Engineer: The target is a bacterial DUF6922 domain-containing protein.

Target sequence: MTLEKFVKTRQFLFWSVDPEKLHLLNPEAVVETILNYGDWDDVQTLIKILGIKRVAKIFQKQISNWRTNYDEKIIYYFKRYFNKYA

Starting nanobody sequence: EVQLVESGGGLVQAGGSLRLSCAASGFTSSLVVYGWYRQAPGKQRVVVASIDPGDLTDYANSVKGRFTISRDNAKNTVYLQMNSLKPEDTAVYYCARESLSKSNGYLSWGQGTQVTVSS

Backbone model:
């Protein structure tokens, strides 16, 4: 499954994006949305598409900013998850 | 709205075992953290065990090696296997559930189930 198809089948998670422009979302935006709002299957499918090391790298860069769009509970969980499995 | 129903509590002799169950209803998301907490008389409610998505588990030092948390996602149920029970394990045990989703991060509690360990 491609990233574009994945995003289209979950367009309800991308509520702020024009449906006709979903194919333009970059991997970083998709990772941020899925880790913030997706369920377990969404997270696992994203990992299958991009690879766990790539998702972990994107996540790590996103949380290293002085301002991040992740809550502390999400940061804490995914840090532990990627540390164990990436 | 999520409802949590604990079961499996009761009276047991020291050294015995109990298995607690926590059935979740009204919500089917699997990106959730479940926890077992306990509250002994006159004390604060404290975490005993937790299980995160991907089966990441953690335990209070006082129960390591004796208690095991597990989950069955198909049944939306979390278990606490309690072995080698001691009188100091006597408490009301509560199941807790928190969605990791940014928009659904409410912490939910069950009603509690009494565990009494007699010497």
């Amino acid at each position: 499954m491609t990233l574009e198809k994945f995003v289209k089948t979950r367009q309800f998670l991308f509520w702020s994006v024009d449906p006709e422009k979903l194919h333009l979302l970059n991997p970083e935006a998709v990772v941020e949305t899925i880790l913030n709002y997706g369920d377990w299957d969404d997270v696992q499918t994203l990992i299958k598409i991009l690879g766990i090391k790539r998702v972990a790298k994107i996540f790590q860069k996103q949380i290293s900013n002085w301002r991040t769009n992740y809550d502390e509970k999400i940061i804490y969980y995914f840090k532990r998850y990627f540390n164990k499995y990436a | 709205e999520v409802q949590l129903v604990e079961s499996g509590g009761g009276l047991v002799q020291a050294g015995g075992s109990l298995r607690l169950s926590c059935a979740a209803s009204g919500f089917t998301s699997s990106l959730v953290v479940y926890g077992w907490y306990r509250q002994a008389p006159g004390k604060q409610r404290v975490v005993v065990a937790s299980i995160d998505p991907g089966d990441l588990t953690d335990y209070a030092n006082s129960v390591k090696g004796r208690f095991t948390i597990s989950r069955d996602n198909a049944k939306n149920t979390v278990y606490l296997q309690m072995n080698s029970l001691k009188p100091e394990d006597t408490a009301v045990y509560y199941c807790a559930r928190e969605s990791l989703s940014k928009s659904n991060g409410y912490l939910s509690w069950g009603q509690g189930t009494q565990v009494t360990v007699s010497s």

Analyst: All structures and binding outcomes here are computed predictions, not measurements.

Engineer: What does S101L, in the binder's CDR3, do?

Analyst: It makes a poorer predicted binder. Ser101 only grazes the target's Asn36, Tyr37 and Lys73, and with leucine there the complex cannot be modelled reliably, so contacts cannot explain the loss. The starting design remains the current lead.

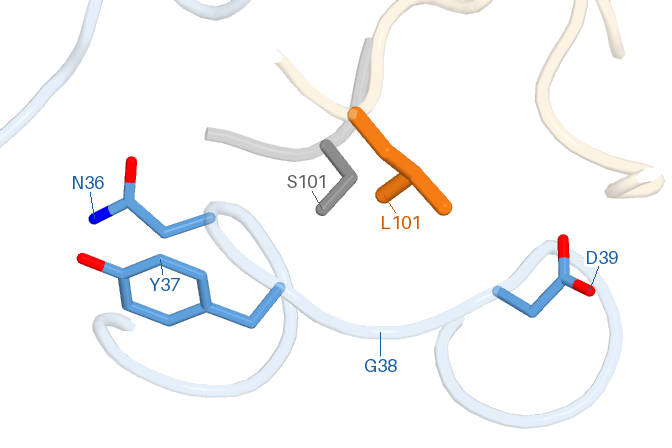
S101L beside target Asn36, Tyr37, Gly38 and Asp39, with the old side chain gray, the new one orange and target residues blue. These views use one predicted model apiece and draw its polar contacts as dashes; the description keeps to bonds found in a majority of the models.

Engineer: How does L31F in CDR1 fare?

Analyst: Predicted affinity is about the same. Leu31 rests against the target's Asp39 and Trp40. Phenylalanine keeps both, reaches Tyr77 and Phe78, and adds a backbone hydrogen bond to Asp39. Binder Ser30 and Ser101 also gain hydrogen bonds, yet these additions bring no clear benefit, and the change is not kept.

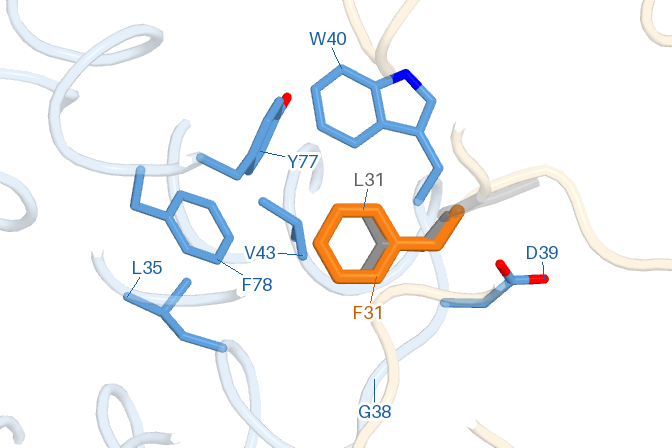
L31F among target Asp39, Trp40, Tyr77 and Phe78.

Engineer: And P53M, in CDR2?

Analyst: That is predicted to be tolerated, without a gain. Pro53 lies against target Trp40 and Tyr77; methionine keeps the Trp40 contact and the backbone hydrogen bond to Tyr77, but loses the packing against that tyrosine. Binder Leu31 and Val33 now meet Tyr77, while other contacts lapse, including the salt bridge from binder Asp52 to target Arg80. These shifts may cancel out. Proline stays.

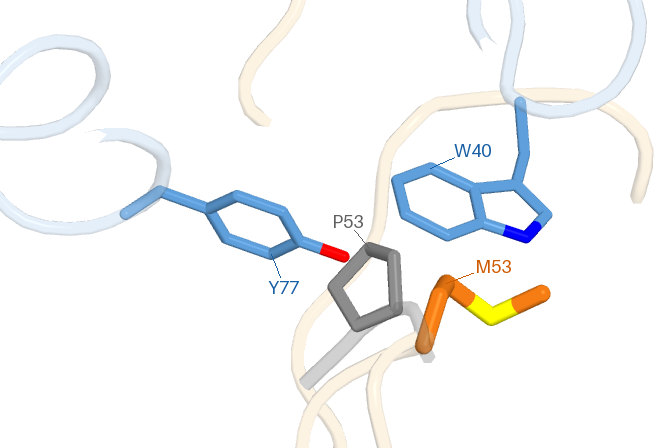
P53M next to target Trp40 and Tyr77.

Engineer: What happens with L100W in CDR3?

Analyst: The modelled interface deteriorates sharply. Leu100 sits against the target's Tyr77, whereas the tryptophan variant has no dependable bound arrangement. The much larger indole may not fit where leucine does, though that is only an inference. The current lead is unchanged.

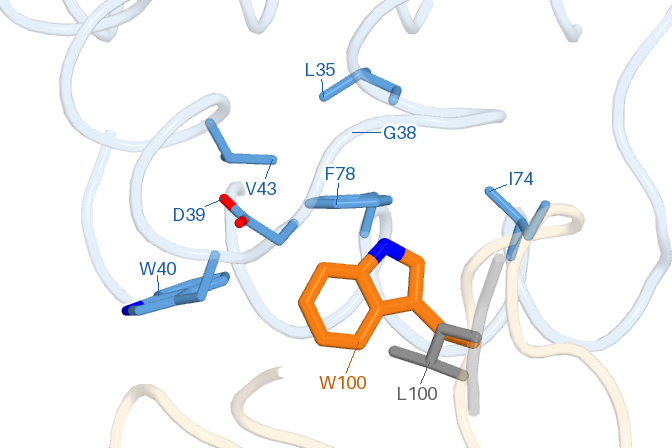
L100W with target Leu35, Trp40, Ile74 and Phe78.

Engineer: What about S103F, further along that loop?

Analyst: Predicted affinity holds roughly steady. Ser103 contacts target Tyr37, and phenylalanine extends to Trp15 as well. Contact between aromatic rings is often favorable, but it brings no evident advantage here, so serine is retained.

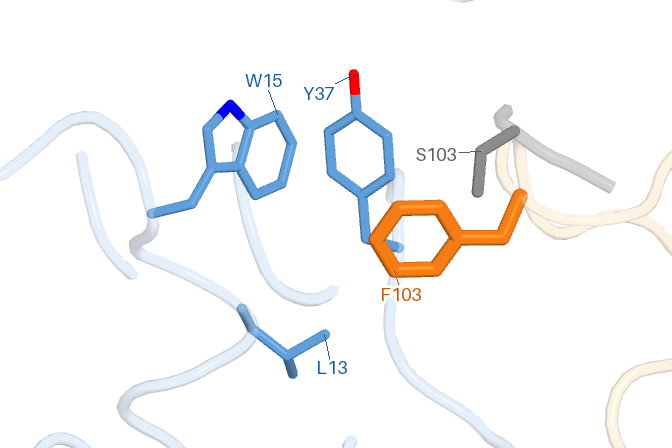
S103F near target Leu13, Trp15 and Tyr37.

Engineer: How does L31M in CDR1 compare?

Analyst: It is a better predicted binder and becomes the current lead. Methionine keeps leucine's contacts with target Asp39 and Trp40, reaches Tyr77 and Phe78, and gains a backbone hydrogen bond to Asp39. Neighboring binder Ser30 now bonds to Asp39 through both backbone and side chain. Phenylalanine reaches the same residues without a gain, so reach alone is not the explanation. The flexible thioether may fit among the rings while letting Ser30 settle more favorably.

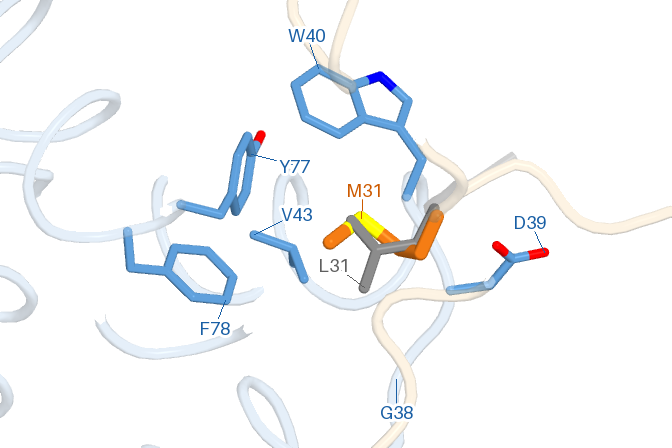
L31M among target Asp39, Trp40, Tyr77 and Phe78.

Engineer: With Met31 in place, what does E98G in CDR3 do?

Analyst: Predicted affinity falls steeply, so glutamate stays. Glu98 only brushes target Lys73 in the current lead, although they form a salt bridge in the starting design. Glycine makes no lasting contact, and binder Ser30 loses its hydrogen bonds to target Asp39 and Trp40. A new bond from binder Asp58 to target Tyr76 does not compensate. Lost charge complementarity or a looser CDR3 could be responsible.

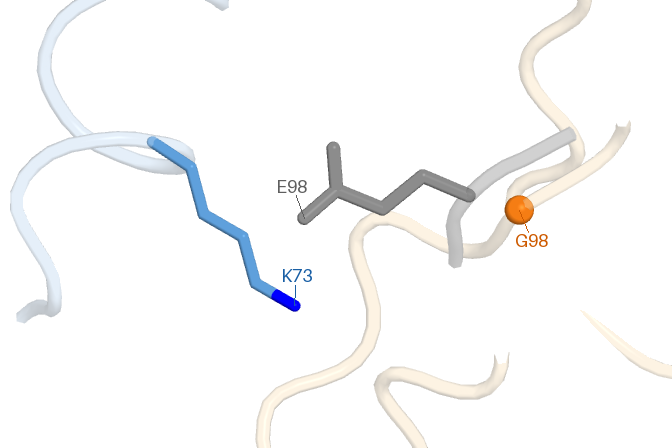
E98G beside target Lys73.

Engineer: And L100N, in the same loop?

Analyst: This change is predicted to be very damaging and is dropped. In the current lead, Leu100 nestles against target Lys73 and Tyr77, while asparagine touches only Tyr77. The two side chains are similar in size, which suggests that a polar amide is a poor partner for the lysine's hydrocarbon stem and the tyrosine ring.

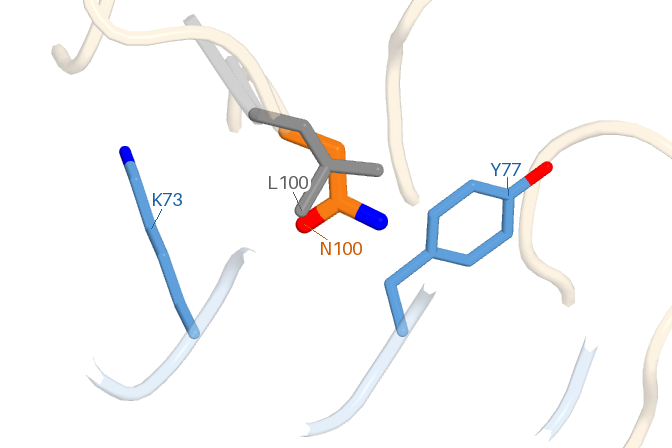
L100N with target Lys73 and Tyr77.

Engineer: What comes of K102R, also in CDR3?

Analyst: The variant is a poorer predicted binder. Lys102 makes a backbone-to-backbone hydrogen bond with target Asn36, lies along Asn36 and Tyr37, and bonds to the backbone of Asn69. Arginine preserves all of this and the positive charge, so the contacts do not explain the decline. Lysine stays.

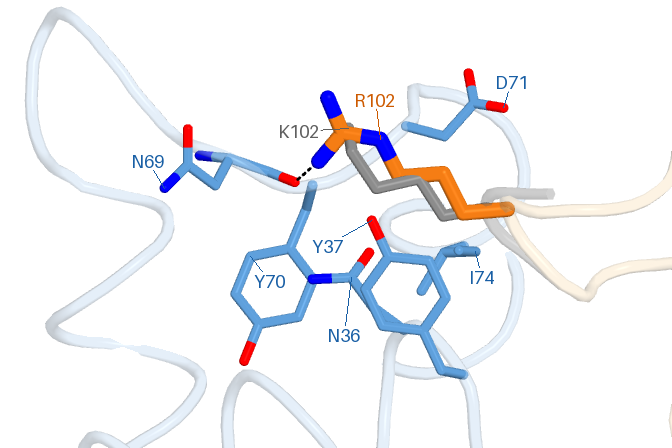
K102R near target Asn36, Tyr37, Asn69 and Asp71.

Engineer: How about G105L, later in CDR3?

Analyst: It is predicted to be tolerated, but offers no advantage and is not carried forward. Glycine and leucine both merely skim target Lys73. That lysine gains packing from binder Glu98 and loses a hydrogen bond from the backbone of binder Ser99, perhaps an even trade.

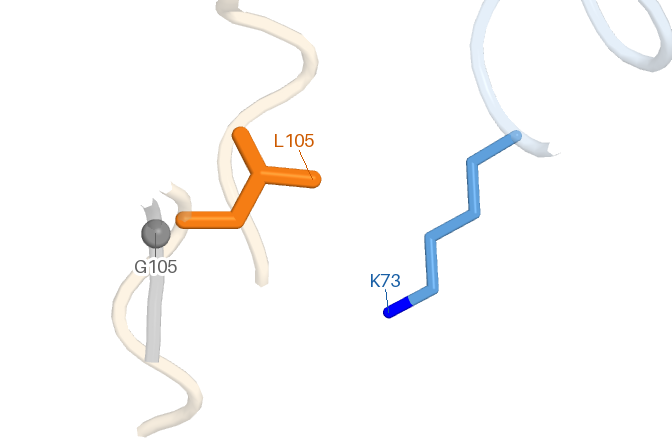
G105L beside target Lys73.

Engineer: What is the effect of S30P in CDR1?

Analyst: The modelled interface deteriorates severely. Ser30 hydrogen-bonds to target Asp39 through its backbone and side chain, and also to the backbone of Trp40. Proline simply leans on Trp40, and binder Met31 loses its backbone bond to Asp39 too. Proline has neither a hydroxyl nor a backbone amide hydrogen, which probably explains the loss of this network. Serine is kept.

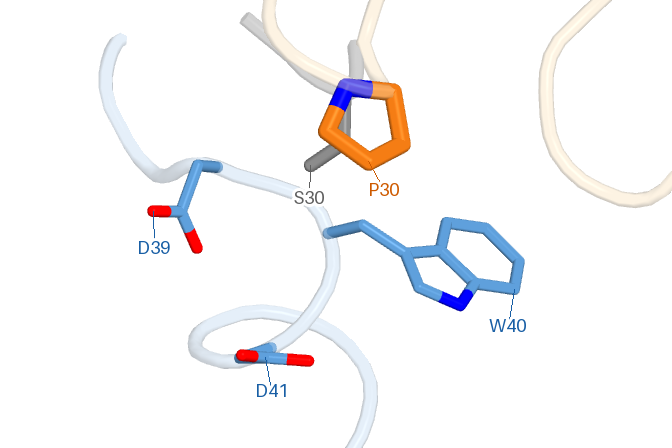
S30P with target Asp39, Trp40 and Asp41.

Engineer: Where does K102V in CDR3 rank?

Analyst: Predicted affinity falls, leaving the current lead in place. Valine touches target Asp71 but gives up lysine's contacts with Asn36, Tyr37 and Asn69, and binder Leu100 comes away from target Lys73. A short, branched side chain seems unable to span this site, and it has no amino group to offer the Asn69 backbone.

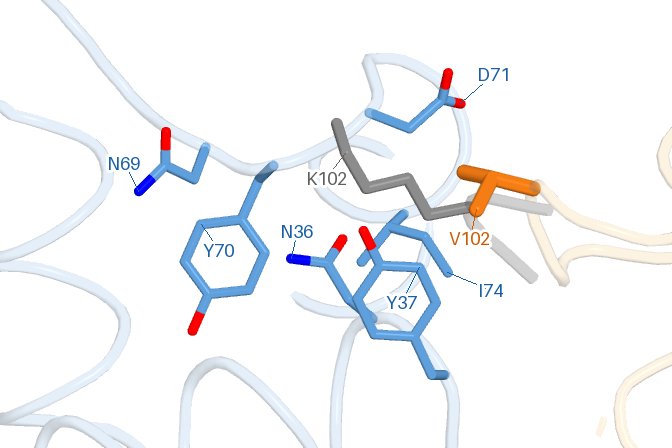
K102V near target Asn36, Tyr37, Asn69 and Asp71.

Engineer: What does L56F do in CDR2?

Analyst: It is predicted to be damaging and is not adopted. Leu56 fits against Tyr77, Arg80, Tyr81 and Lys84 along a target helix. Phenylalanine retains only Arg80 and Lys84, and the backbone hydrogen bond from binder Gly54 to target Tyr85 disappears. The rigid ring may be too bulky to settle against the tyrosines as leucine does.

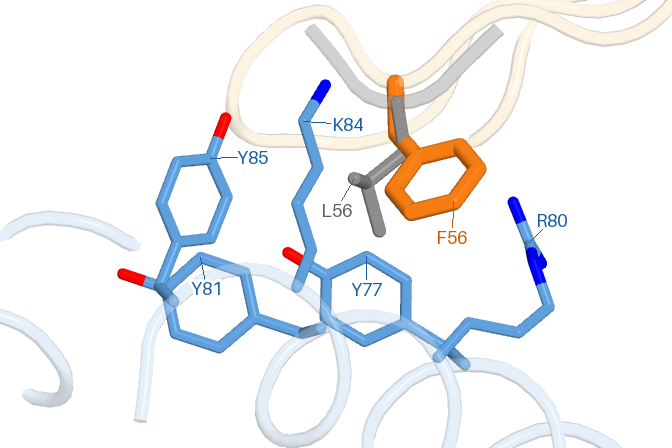
L56F alongside target Tyr77, Arg80, Tyr81, Lys84 and Tyr85.

Engineer: And S101Y in CDR3?

Analyst: That gives a poorer predicted binder. Where serine makes only glancing contact, tyrosine presses against target Asn36, Tyr37 and Ile74 and hydrogen-bonds to the backbone of Gly38. However, binder Ser30 and Met31 lose their hydrogen bonds to target Asp39. Making room for the ring in CDR3 may cost more in CDR1 than it gains locally, so Ser101 stays.

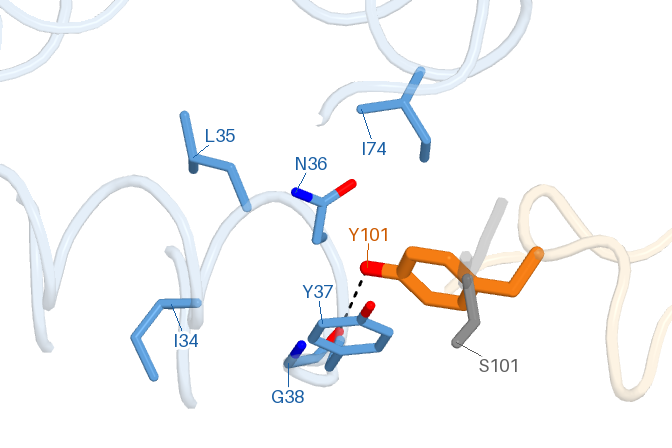
S101Y among target Asn36, Tyr37, Gly38 and Ile74.

Engineer: How does L56E in CDR2 turn out?

Analyst: The modelled interface deteriorates, and leucine is retained. Glutamate forms a salt bridge with target Lys84 and a hydrogen bond to Tyr85, but gives up leucine's packing along the helix. Binder Ser30 and Met31 again lose their bonds to target Asp39. Together with L56F, this suggests that a well-fitted nonpolar side chain matters more here than a complementary charge.

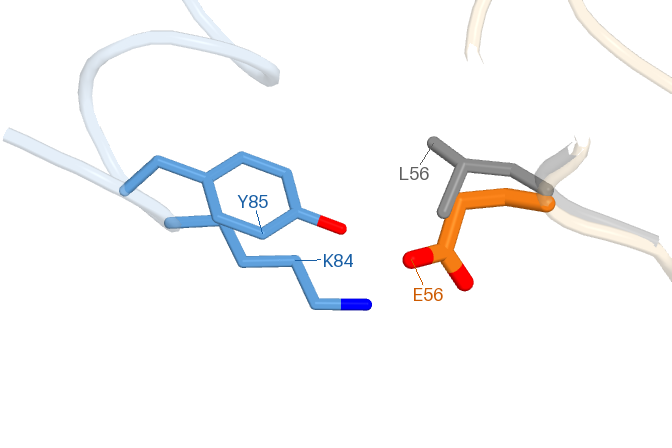
L56E near target Lys84 and Tyr85, with the old binder laid onto the new pose.

Engineer: What about D52Y, in the same loop?

Analyst: Predicted affinity rises greatly, and this variant becomes the current lead. Asp52 contacts target Tyr77 and forms a salt bridge with Arg80. Tyrosine gives up that bridge and lies against both Tyr76 and Tyr77. Binder Thr57 gains a backbone hydrogen bond to target Arg80, and binder Asp58 gains a hydrogen bond to target Tyr76. The broader aromatic contact and these neighboring bonds plausibly outweigh the lost charge pair.

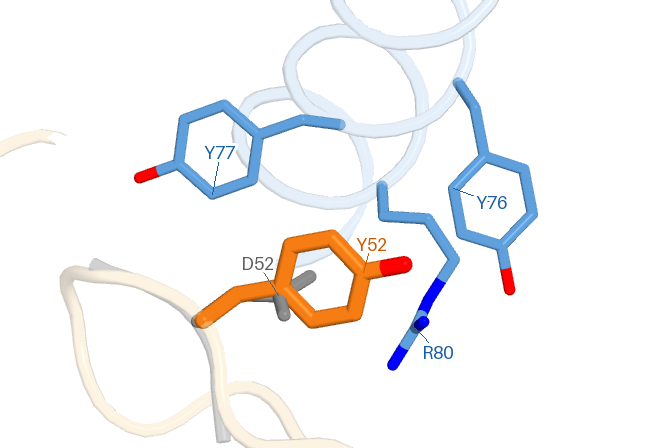
D52Y with target Tyr76, Tyr77 and Arg80.

Engineer: On that background, what does M31F in CDR1 do?

Analyst: Predicted affinity falls, so methionine stays. Both residues contact target Asp39, Trp40, Tyr77 and Phe78 and make the backbone bond to Asp39. The differences lie elsewhere: binder Lys102 gains a hydrogen bond to target Asn69, but binder Leu56 parts from target Lys84, and target Lys73 loses its salt bridge with binder Glu98 and its packing with binder Leu100. The stiffer ring may shift how the whole nanobody sits.

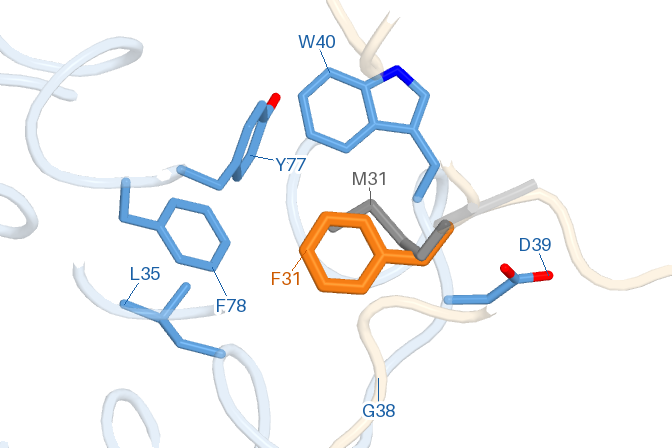
M31F among target Asp39, Trp40, Tyr77 and Phe78.

Engineer: Which design ranks highest overall?

Analyst: The one carrying L31M and D52Y. It is a far better predicted binder than the starting design, and its interface is modelled with confidence.

Its sequence: EVQLVESGGGLVQAGGSLRLSCAASGFTSSMVVYGWYRQAPGKQRVVVASIYPGDLTDYANSVKGRFTISRDNAKNTVYLQMNSLKPEDTAVYYCARESLSKSNGYLSWGQGTQVTVSS

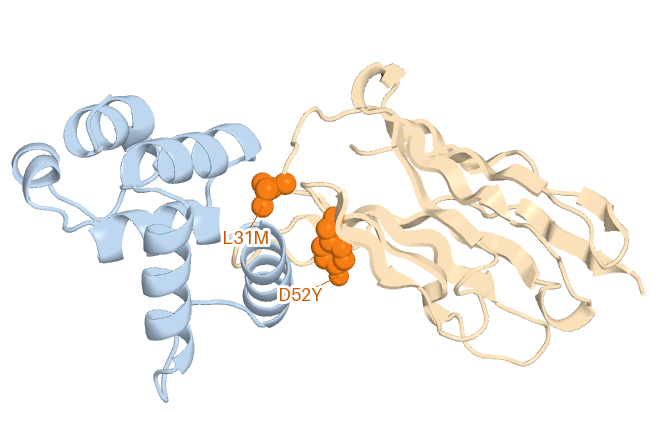
The whole final complex, with the target pale blue, the binder pale orange and the side chains from L31M and D52Y as orange spheres.

Engineer: What does this target want from a binder?

Analyst: The predictions favor well-fitted cover of the target's aromatic surface, centered on Tyr77 and including Trp40, Tyr76, Phe78 and Tyr81. On the binder, that means a flexible methionine at 31, an aromatic tyrosine at 52, and medium-sized, nonpolar leucines at 56 and 100.

Around that core, they favor polar anchors. Binder Ser30 hydrogen-bonds to target Asp39 and Trp40, and binder Glu98 pairs with target Lys73. In the final model, binder Lys102 lies along target Asn36 and Tyr37 and forms a salt bridge with Asp71, while binder Asp58 engages target Tyr76 and Arg80, though no variant tests position 58. Binder positions 53, 103 and 105 each accept the one substitution tried, without benefit.

The predictions disfavor proline at 30, glycine at 98, phenylalanine or glutamate at 56, tryptophan or asparagine at 100, bulky residues at 101, and arginine or valine at 102. They also caution against judging a side chain by its own new contacts, since a local gain can come with losses in another loop, particularly at the target's Asp39.